A tyrosine lies within the Cys-Gly-Tyr-Cys motif of the target, mycoredoxin Mrx1 from the Terrabacteria group, offering a binder both an aromatic ring and a hydroxyl group. An antibody Fv was modelled against this site, and a script introduced mutations, each time into the best design so far, called the parent sequence. All structures and changes in binding described here are computational predictions, and none was checked by experiment.

Target sequence: MTNAALTMYTTSWCGYCFRLKTALKAQGIAYDEVDIEQDSAAADFVSSVNGGNRTVPTVKFADGSTMTNPSASEVKAKLTG

Starting Fv: VH: QVQLVQSGGGLVKPGGSLRLSCAASGFTFSDYEMSWIRQAPGKGLEWVSDISQDGSITEYADFVKGRLTISRDNVKNSMYLHMNSLRVEDTAVYYCARGSLYFSVWGQGTLVTVSA VL: EIVMTQSPGTLSLSPGETATLSCRASQMLIDGLVAWYQQRRGQAPRLLIYGASKRATDTPDRFRGSGSGTDFILTISRLEPEDFAVYYCQYSLDIPLTFGQGTKLEIK

Here is the predicted structure of the unmutated complex.
């Protein structure tokens, strides 16, 4: 597991965030988590990559690219490609 | 005021179709995951389906097996349940609800009756 | 699938008394994913408690959630007439999301 691989933007009430976190943990994929309700700069970033919407989960990779509502398989494919 | 208002229920024969609607107001609809939960007469609550904020991910209970389709229109602040191939056991009050982890706001419920 | 079993099925009490409602999970649960709902006759359910013990907006403080692992409790102190309703517990970690079968709290 490496914390440098990706960041997941979440909220504490997000069911799809929780399901993605569970799937990534089951595959041994490390991530840093940022709660956008507690971090206005993170909320602004999430909006900037989602057409003005605060859509979570949003995943940011080390190369700066993002995925919105990805599957664990999509995240894994990005990390291994 | 935060509100979910439902419509579209009714009586239908087995094999028939219905579309349920859920209109949201008083909150930023596109910020929330949405769900359908049903309750057969005299019975408990049963989760049916949920949908992500942007509609890109959907989940369904096994008993729907491709017969029900959840969708949302964030411009119209509305969620839908497209019901096909309905069976007598689908008879229930259907609730729309805000959330997919726990359900913080509920619609008033829409009765769907499937009867020969 | 996680089965949520509520007990008792029916609880008969008088206003002013304290109700204790139990919810047992078939497997170990993460505390933050247990919620409780109230459903009055002819109405939609209403969220009371989430995260096992946190009160939802507008939930009176006489409603208290507790428990961990497989055993969860809703306690309602100083029962008011409007509290006589059906109560459901809910687990949301894995799909299908599951509810307990309900406990009916009725006036003695």
């Amino acid at each position: 597991m490496t914390n440098a691989a990706l960041t997941m933007y979440t909220t504490s009430w997000c069911g799809y965030c929780f399901r993605l976190k569970t799937a990534l943990k089951a595959q041994g994929i490390a991530y840093d988590e940022v709660d956008i309700e507690q971090d206005s700069a993170a909320a602004d970033f999430v909006s900037s990559v989602n057409g003005g919407n605060r859509t979570v989960p949003t995943v940011k990779f080390a190369d700066g690219s993002t995925m919105t509502n990805p599957s664990a398989s999509e995240v894994k494919a990005k990390l291994t490609g | 005021q935060v509100q979910l208002v439902q419509s579209g229920g009714g009586l239908v024969k087995p094999g028939g179709s219905l579309r349920l609607s859920c209109a949201a107001s008083g909150f930023t609809f596109s910020d929330y995951e949405m769900s359908w939960i049903r309750q057969a007469p005299g019975k408990g609550l049963e989760w049916v389906s949920d949908i992500s904020q942007d509609g890109s991910i959907t989940e369904y209970a096994d008993f729907v097996k491709g017969r029900l389709t959840i969708s949302r229109d964030n411009v119209k602040n509305s969620m839908y349940l497209h019901m096909n191939s309905l069976r007598v056991e689908d008879t229930a009050v259907y609730y729309c609800a805000r959330g997919s982890l726990y359900f913080s706001v509920w619609g008033q419920g829409t009765l769907v009756t499937v009867s020969a | 699938e996680i089965v949520m079993t509520q007990s008792p099925g029916t609880l008969s009490l008088s206003p002013g008394e304290t109700a204790t409602l139990s919810c047992r999970a078939s497997q170990m649960l993460i505390d933050g994913l247990v919620a409780w709902y109230q459903q009055r006759r002819g109405q939609a359910p209403r969220l009371l408690i989430y995260g096992a013990s946190k009160r939802a907006t507008d939930t009176p403080d006489r409603f208290r959630g507790s428990g961990s692992g497989t055993d969860f409790i809703l306690t309602i102190s100083r029962l008011e007439p409007e509290d006589f309703a059906v109560y459901y517990c809910q687990y949301s970690l894995d799909i299908p999301l599951t509810f307990g079968q309900g406990t009916k709290l009725e006036i003695k």

Residues are numbered sequentially along each chain, not by an antibody scheme. In the starting model, heavy-chain Glu33 and CDR-H2 surrounded that tyrosine, target Tyr16. CDR-H3 lay against target Trp13, and the light chain covered target Phe18.

## Variant 1: light-chain CDR-L2

Light-chain A56H ranked level with the parent sequence and was not kept. Neither side chain made steady contact with the target. Heavy-chain Tyr32 lost its packing on target Trp13, and heavy-chain Asp54 its hydrogen bond to target Asn69, at no evident cost.

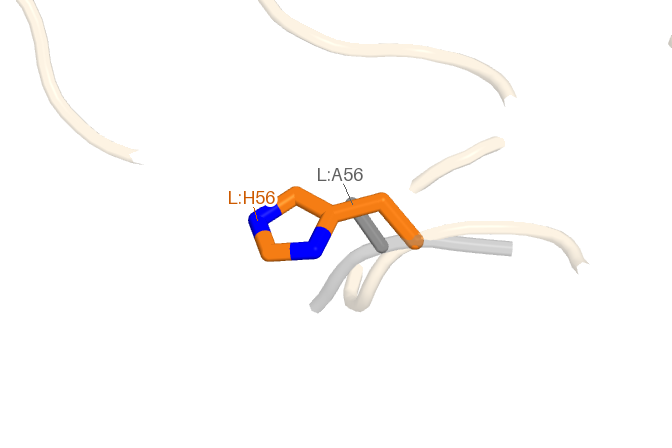
Light-chain A56H is shown with the old side chain gray and the new one orange; target residues, blue in these close-ups, are too distant to appear. Only one of the repeated predictions is pictured each time, with dashes for its possible hydrogen bonds; the text follows the consensus of the predictions, so the two can differ.

## Variant 2: heavy-chain CDR-H2

Heavy-chain Q53K ranked far worse and was discarded. Gln53 had hydrogen-bonded to the backbone of target Arg54 and Val56 while packing on Thr55. The lysine variant could not be placed on the target with confidence. An amide both donates and accepts hydrogen bonds, whereas lysine only donates, which probably suits this loop poorly.

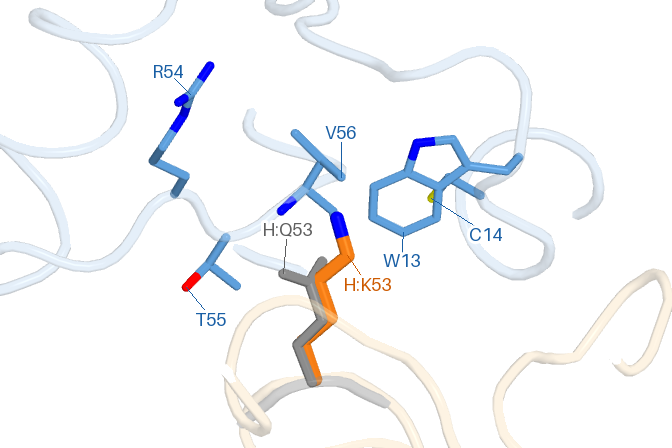
Heavy-chain Q53K is laid onto the earlier pose beside target Trp13, Cys14, Arg54, Thr55 and Val56.

## Variant 3: both chains

Heavy-chain D54S + light-chain L33F ranked worse and was dropped. Asp54 had packed on target Thr55 and hydrogen-bonded to Asn69, but the shorter serine held neither contact. Light-chain Phe33 packed on target Phe18 as leucine had, now joined by heavy-chain Leu101. Either mutation could have caused the decline.

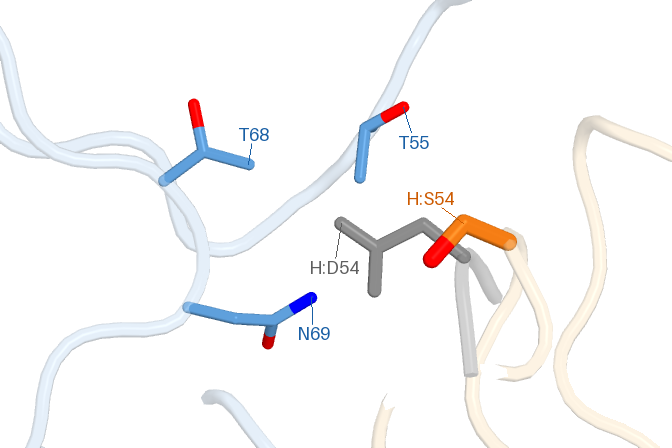
Heavy-chain D54S is shown with target Thr55, Thr68 and Asn69.

## Variant 4: heavy-chain CDR-H2

Heavy-chain T58S ranked better and became the parent sequence. Threonine and serine both only grazed target Tyr16, and the backbone of neighboring heavy-chain Ile57 lost its hydrogen bond to that tyrosine. These contacts do not explain the gain.

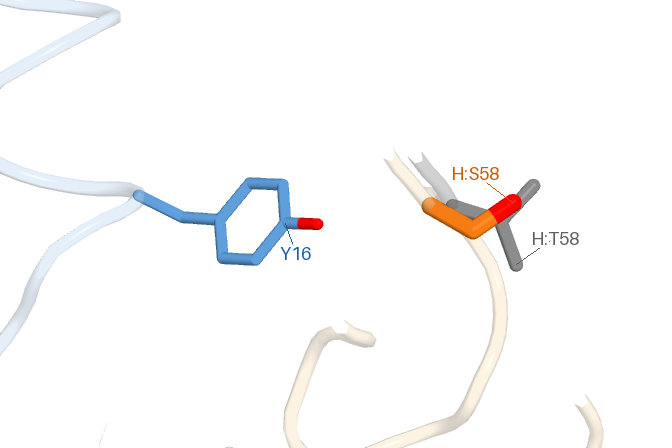
Heavy-chain T58S is shown beside target Tyr16.

## Variant 5: heavy-chain CDR-H1

With heavy-chain S30G, the ranking was essentially unchanged, and serine stayed. Its faint contact with target Asn53 disappeared, as did the packing of light-chain Ile95 on target Arg19. Neither seemed to contribute much.

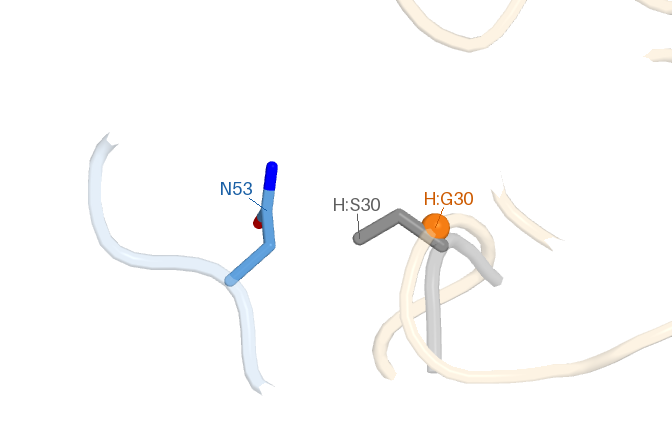
Heavy-chain S30G is shown near target Asn53.

## Variant 6: heavy-chain CDR-H2

Heavy-chain D54N ranked about the same and was not adopted. Aspartate's packing on target Thr55 and hydrogen bond to Asn69 gave way to glancing contacts with those residues and Thr68. The charge and the bond therefore appeared dispensable, so loss of that bond alone is unlikely to explain variant 3.

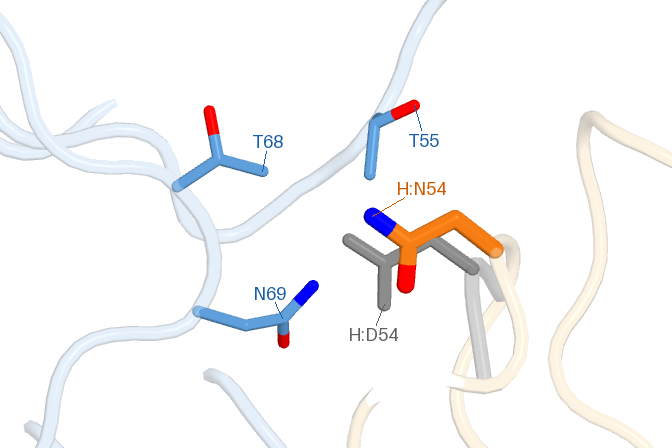
Heavy-chain D54N is shown with target Thr55, Thr68 and Asn69.

## Variant 7: heavy-chain CDR-H2

Heavy-chain D50N + S56R ranked worse, leaving the parent sequence in place. Asp50 had packed on target Tyr16, hydrogen-bonded to it through side chain and backbone, and formed a salt bridge with target Arg19. Neutral asparagine retained only side-chain hydrogen bonding to Tyr16, although heavy-chain Glu59 took up a salt bridge to Arg19. Heavy-chain position 56 merely went from brushing target Asn69 to brushing Thr68. Losing the aspartate is the likelier cause, but it was not tested alone.

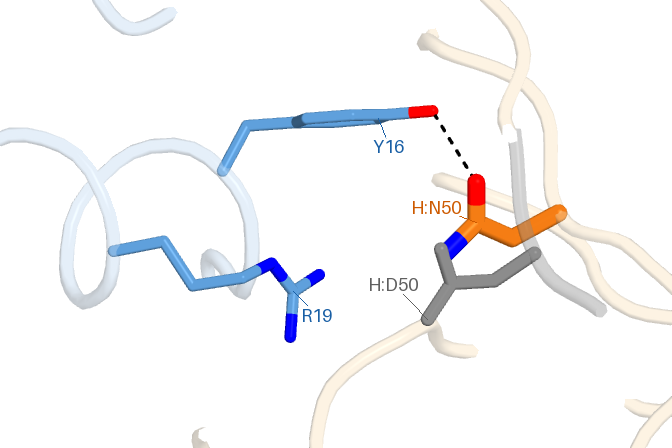
Heavy-chain D50N is shown with target Tyr16 and Arg19.

## Variant 8: heavy-chain CDR-H2

The pair heavy-chain I51M + S56Q ranked worse and was set aside. Both positions had been marginal to the interface. Now the Met51 backbone hydrogen-bonded to target Tyr16, and Gln56 packed on target Asn53. However, the pose shifted, and heavy-chain Gln53 lost its hold on target Arg54, Thr55 and Val56. That loss probably outweighed the additions, which also included contacts from heavy-chain Asp54 and Ile57 to target Thr55.

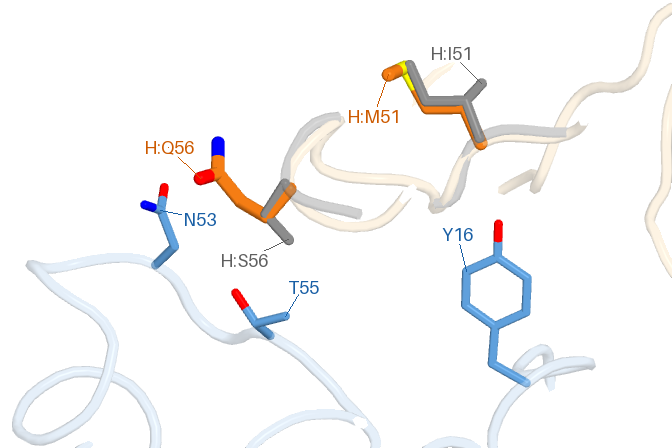
Heavy-chain I51M + S56Q is shown with target Tyr16, Asn53 and Thr55, the old binder laid onto the new pose.

## Variant 9: light-chain CDR-L3

Light-chain I95V ranked neither better nor worse, so isoleucine remained. It had packed on target Arg19, which the shorter valine scarcely reached. As in variant 5, this contact seemed to matter little.

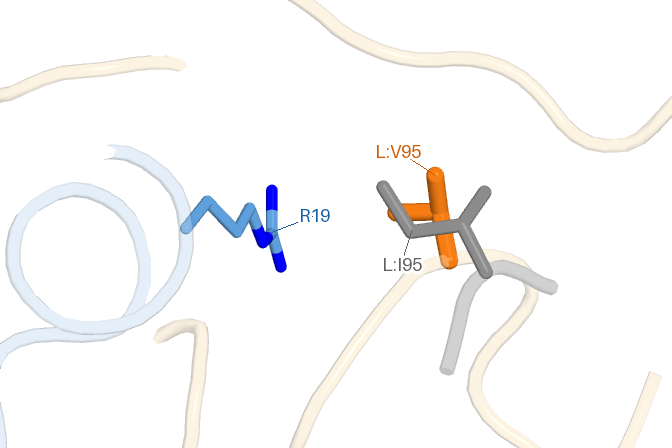
Light-chain I95V is shown beside target Arg19.

## Variant 10: heavy-chain CDR-H2 and CDR-H3

Heavy-chain S58A + S100G ranked worse and was not carried forward. Ala58 skimmed target Tyr16 much as serine had. Ser100 had hydrogen-bonded to the backbone of target Gly15 and, through its own backbone, to target Arg19, but glycine kept neither bond. A missing hydroxyl and a looser loop may be responsible, though the mutations were not separated.

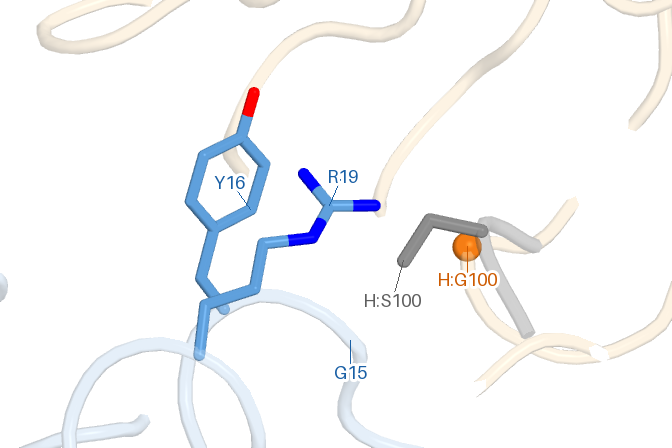
Heavy-chain S100G is shown with target Gly15, Tyr16 and Arg19.

## Variant 11: heavy-chain CDR-H2

Heavy-chain I57R ranked better, giving a new parent sequence. Arginine preserved isoleucine's packing on target Tyr16 and Asn69 and extended it to Ser71. Heavy-chain Ser52 and Ser56 also gained hydrogen bonds to target Asn69, while light-chain Ile95 left target Arg19. Arginine's long stem and polar tip plausibly suit a place where an aromatic ring borders a polar loop.

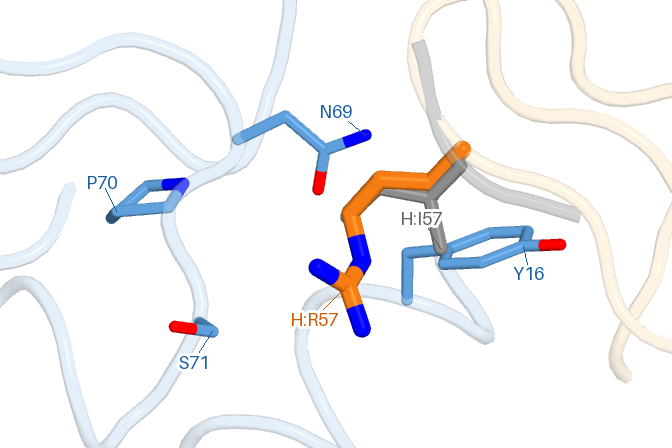
Heavy-chain I57R is shown with target Tyr16, Asn69, Pro70 and Ser71.

## Variant 12: heavy-chain CDR-H2

Heavy-chain S52V + Q53V ranked far worse and was rejected. Val52 packed on target Tyr16 and Asn69 but lacked serine's hydrogen bond to Asn69. Val53 still packed on target Thr55 but lost glutamine's bonds to the backbone of Arg54 and Val56. Heavy-chain Ser56 also lost its bond to target Asn69, and Arg57 came off target Tyr16. Nonpolar packing apparently could not replace this polar network.

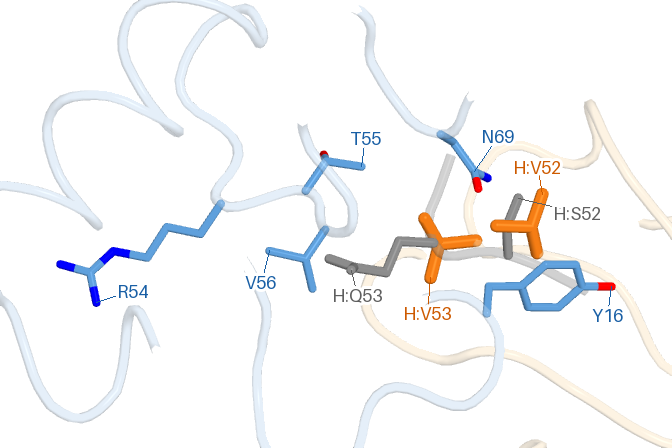
Heavy-chain S52V + Q53V is shown with target Tyr16, Arg54, Thr55, Val56 and Asn69.

## Variant 13: heavy-chain CDR-H1

Heavy-chain E33I ranked far worse, and glutamate was retained. Glu33 had packed on target Cys14 and Tyr16 and hydrogen-bonded to the backbone of Gly15 and Tyr16. With isoleucine, no reliable binding pose emerged. Those target residues begin a helix, where exposed backbone NH groups generally favor a negative charge, so a branched hydrocarbon was probably a poor partner.

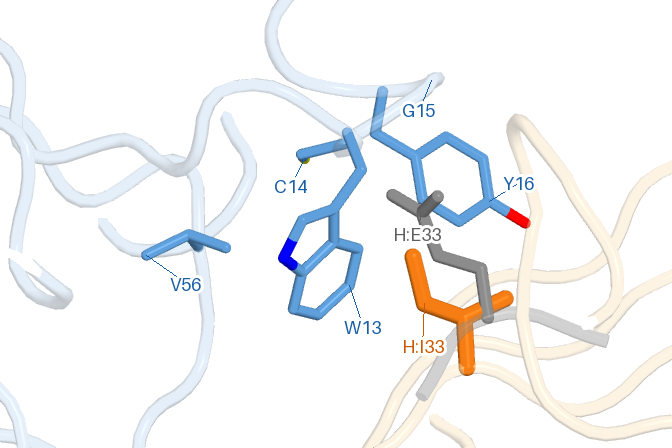
Heavy-chain E33I is shown with target Trp13, Cys14, Gly15, Tyr16 and Val56.

## Variant 14: heavy-chain CDR-H1

The ranking held steady with heavy-chain D31S, which was not kept. Aspartate had only brushed target Arg54, and serine made no lasting contact. Opposite charges lying near each other need not form a useful pair.

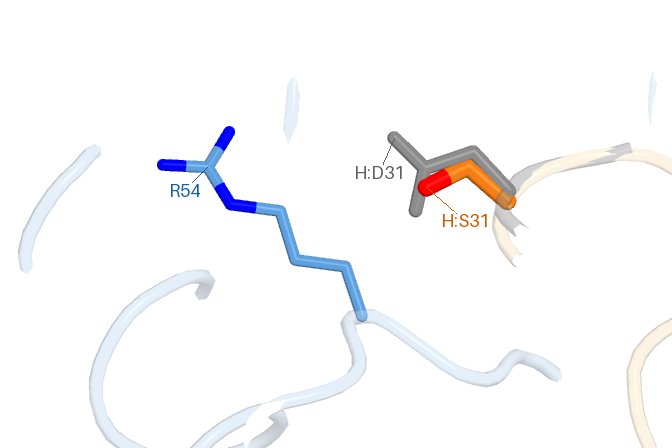
Heavy-chain D31S is shown near target Arg54.

## Variant 15: both chains

Heavy-chain L101D + light-chain L93N ranked far worse and was discarded. Heavy-chain Leu101 had packed on target Trp13 and Gly15, and light-chain Leu93 on target Phe18. Both replacements made only fleeting contacts. Polar groups probably could not cover this hydrophobic patch as the leucines had, although each mutation's share is unknown.

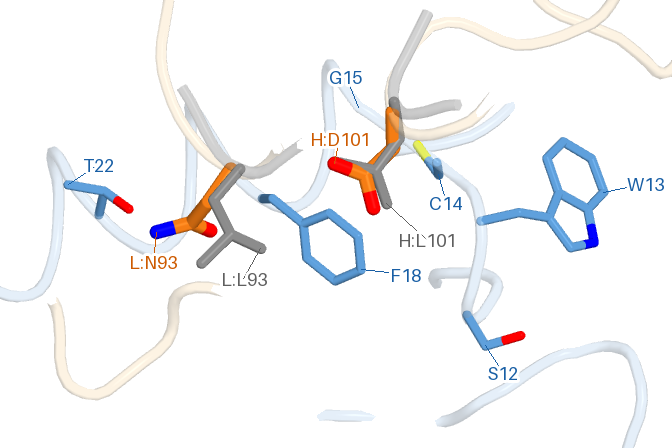
Heavy-chain L101D + light-chain L93N is shown with target Ser12, Trp13, Cys14, Gly15, Phe18 and Thr22.

## Variant 16: heavy-chain CDR-H2

On its own, heavy-chain S52M ranked far worse, so serine stayed. Methionine packed on target Tyr16 and Asn69 but gave up the hydrogen bond to Asn69. Nearby, heavy-chain Gln53 lost its bond to target Arg54, Ser56 its bond to target Asn69, and Arg57 its packing on target Ser71. Together with variant 12, this suggests that a larger, nonpolar residue here unsettles the surrounding loop.

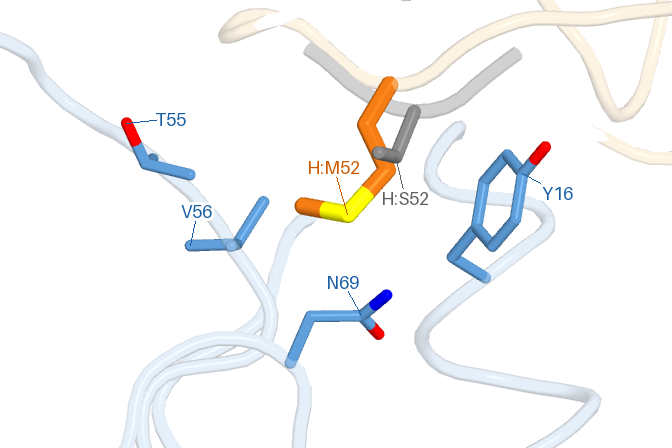
Heavy-chain S52M is shown with target Tyr16, Thr55, Val56 and Asn69.

## Variant 17: heavy-chain CDR-H1

Heavy-chain E33D ranked on a par with the parent sequence and did not replace it. The shorter aspartate still packed on target Tyr16 but lost the Cys14 contact and the bonds to the Gly15 and Tyr16 backbone. Heavy-chain Ser100 gained packing on target Tyr16. Compared with isoleucine in variant 13, this suggests that charge or polarity mattered more than those particular bonds.

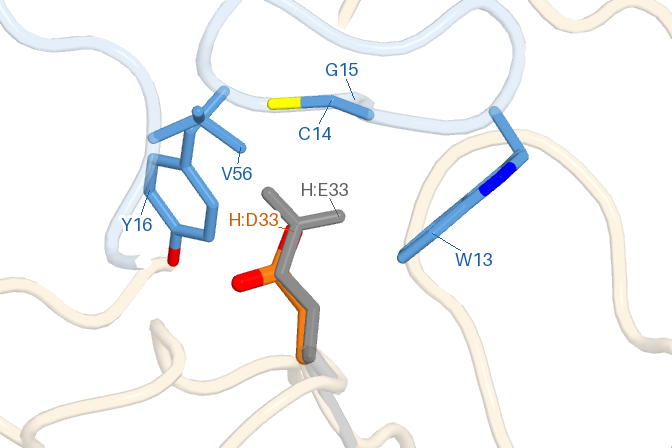
Heavy-chain E33D is shown with target Trp13, Cys14, Gly15, Tyr16 and Val56.

## Variant 18: heavy-chain CDR-H2 and CDR-H3

Heavy-chain S58T + F103R ranked better and was adopted. The restored Thr58 just grazed target Tyr16, as serine had, and neither residue at position 103 made steady target contact. Light-chain Ile95 regained its packing on target Arg19, while heavy-chain Ser100 lost its bond to target Gly15. The contacts offer no clear explanation, and neither mutation can be credited alone.

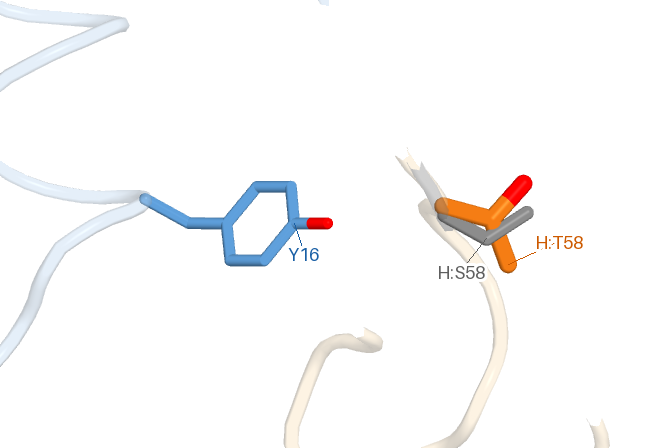
Heavy-chain S58T is shown beside target Tyr16.

## The resulting design

Variant 18 was the best overall and ranked far better than the starting Fv. Because position 58 had reverted, it differed from the start only by heavy-chain I57R + F103R.

Final Fv: VH: QVQLVQSGGGLVKPGGSLRLSCAASGFTFSDYEMSWIRQAPGKGLEWVSDISQDGSRTEYADFVKGRLTISRDNVKNSMYLHMNSLRVEDTAVYYCARGSLYRSVWGQGTLVTVSA VL: EIVMTQSPGTLSLSPGETATLSCRASQMLIDGLVAWYQQRRGQAPRLLIYGASKRATDTPDRFRGSGSGTDFILTISRLEPEDFAVYYCQYSLDIPLTFGQGTKLEIK

In its confidently predicted interface, heavy-chain Arg57 also hydrogen-bonded to the backbone of target Asn69 and formed a salt bridge with target Glu74. Target Trp13 was enclosed by heavy-chain Leu101, Tyr102 and Ser104 and by light-chain framework residues Leu47 and Tyr50.

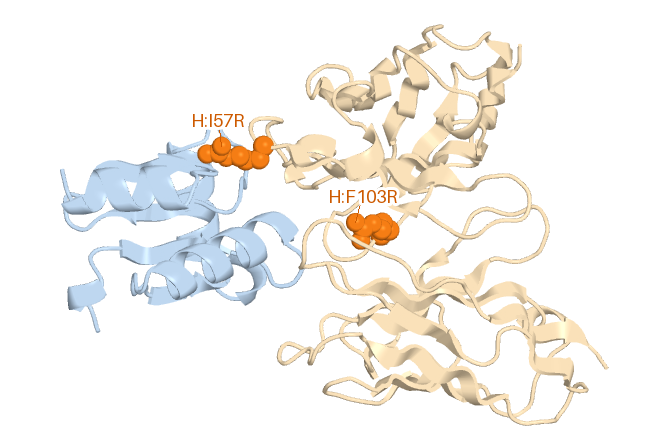
The final complex is shown with the target pale blue, the binder pale orange and side chains that differ from the start as orange spheres.

## What the target wants from a binder

The predictions favored polar residues around target Tyr16 and the adjoining loops. On the heavy chain, these were an acid (glutamate or aspartate) at 33, a small serine at 52, glutamine at 53 to engage the target backbone, and arginine at 57 to reach from target Tyr16 toward Asn69, Ser71 and Glu74. Heavy-chain Asp50, facing target Tyr16 and Arg19, also appeared worth keeping. Over target Trp13 and Phe18, the models favored hydrophobic cover from heavy-chain Leu101 and light-chain Leu93. The evidence for these last three residues came from paired mutations.

The predictions disfavored nonpolar replacements at heavy-chain 33 and 52, lysine at heavy-chain 53, polar replacement of both leucines, and new contacts gained at the expense of heavy-chain Gln53. Heavy-chain positions 30 and 31 and light-chain positions 56 and 95 tolerated the mutations tried, with no predicted gain in binding.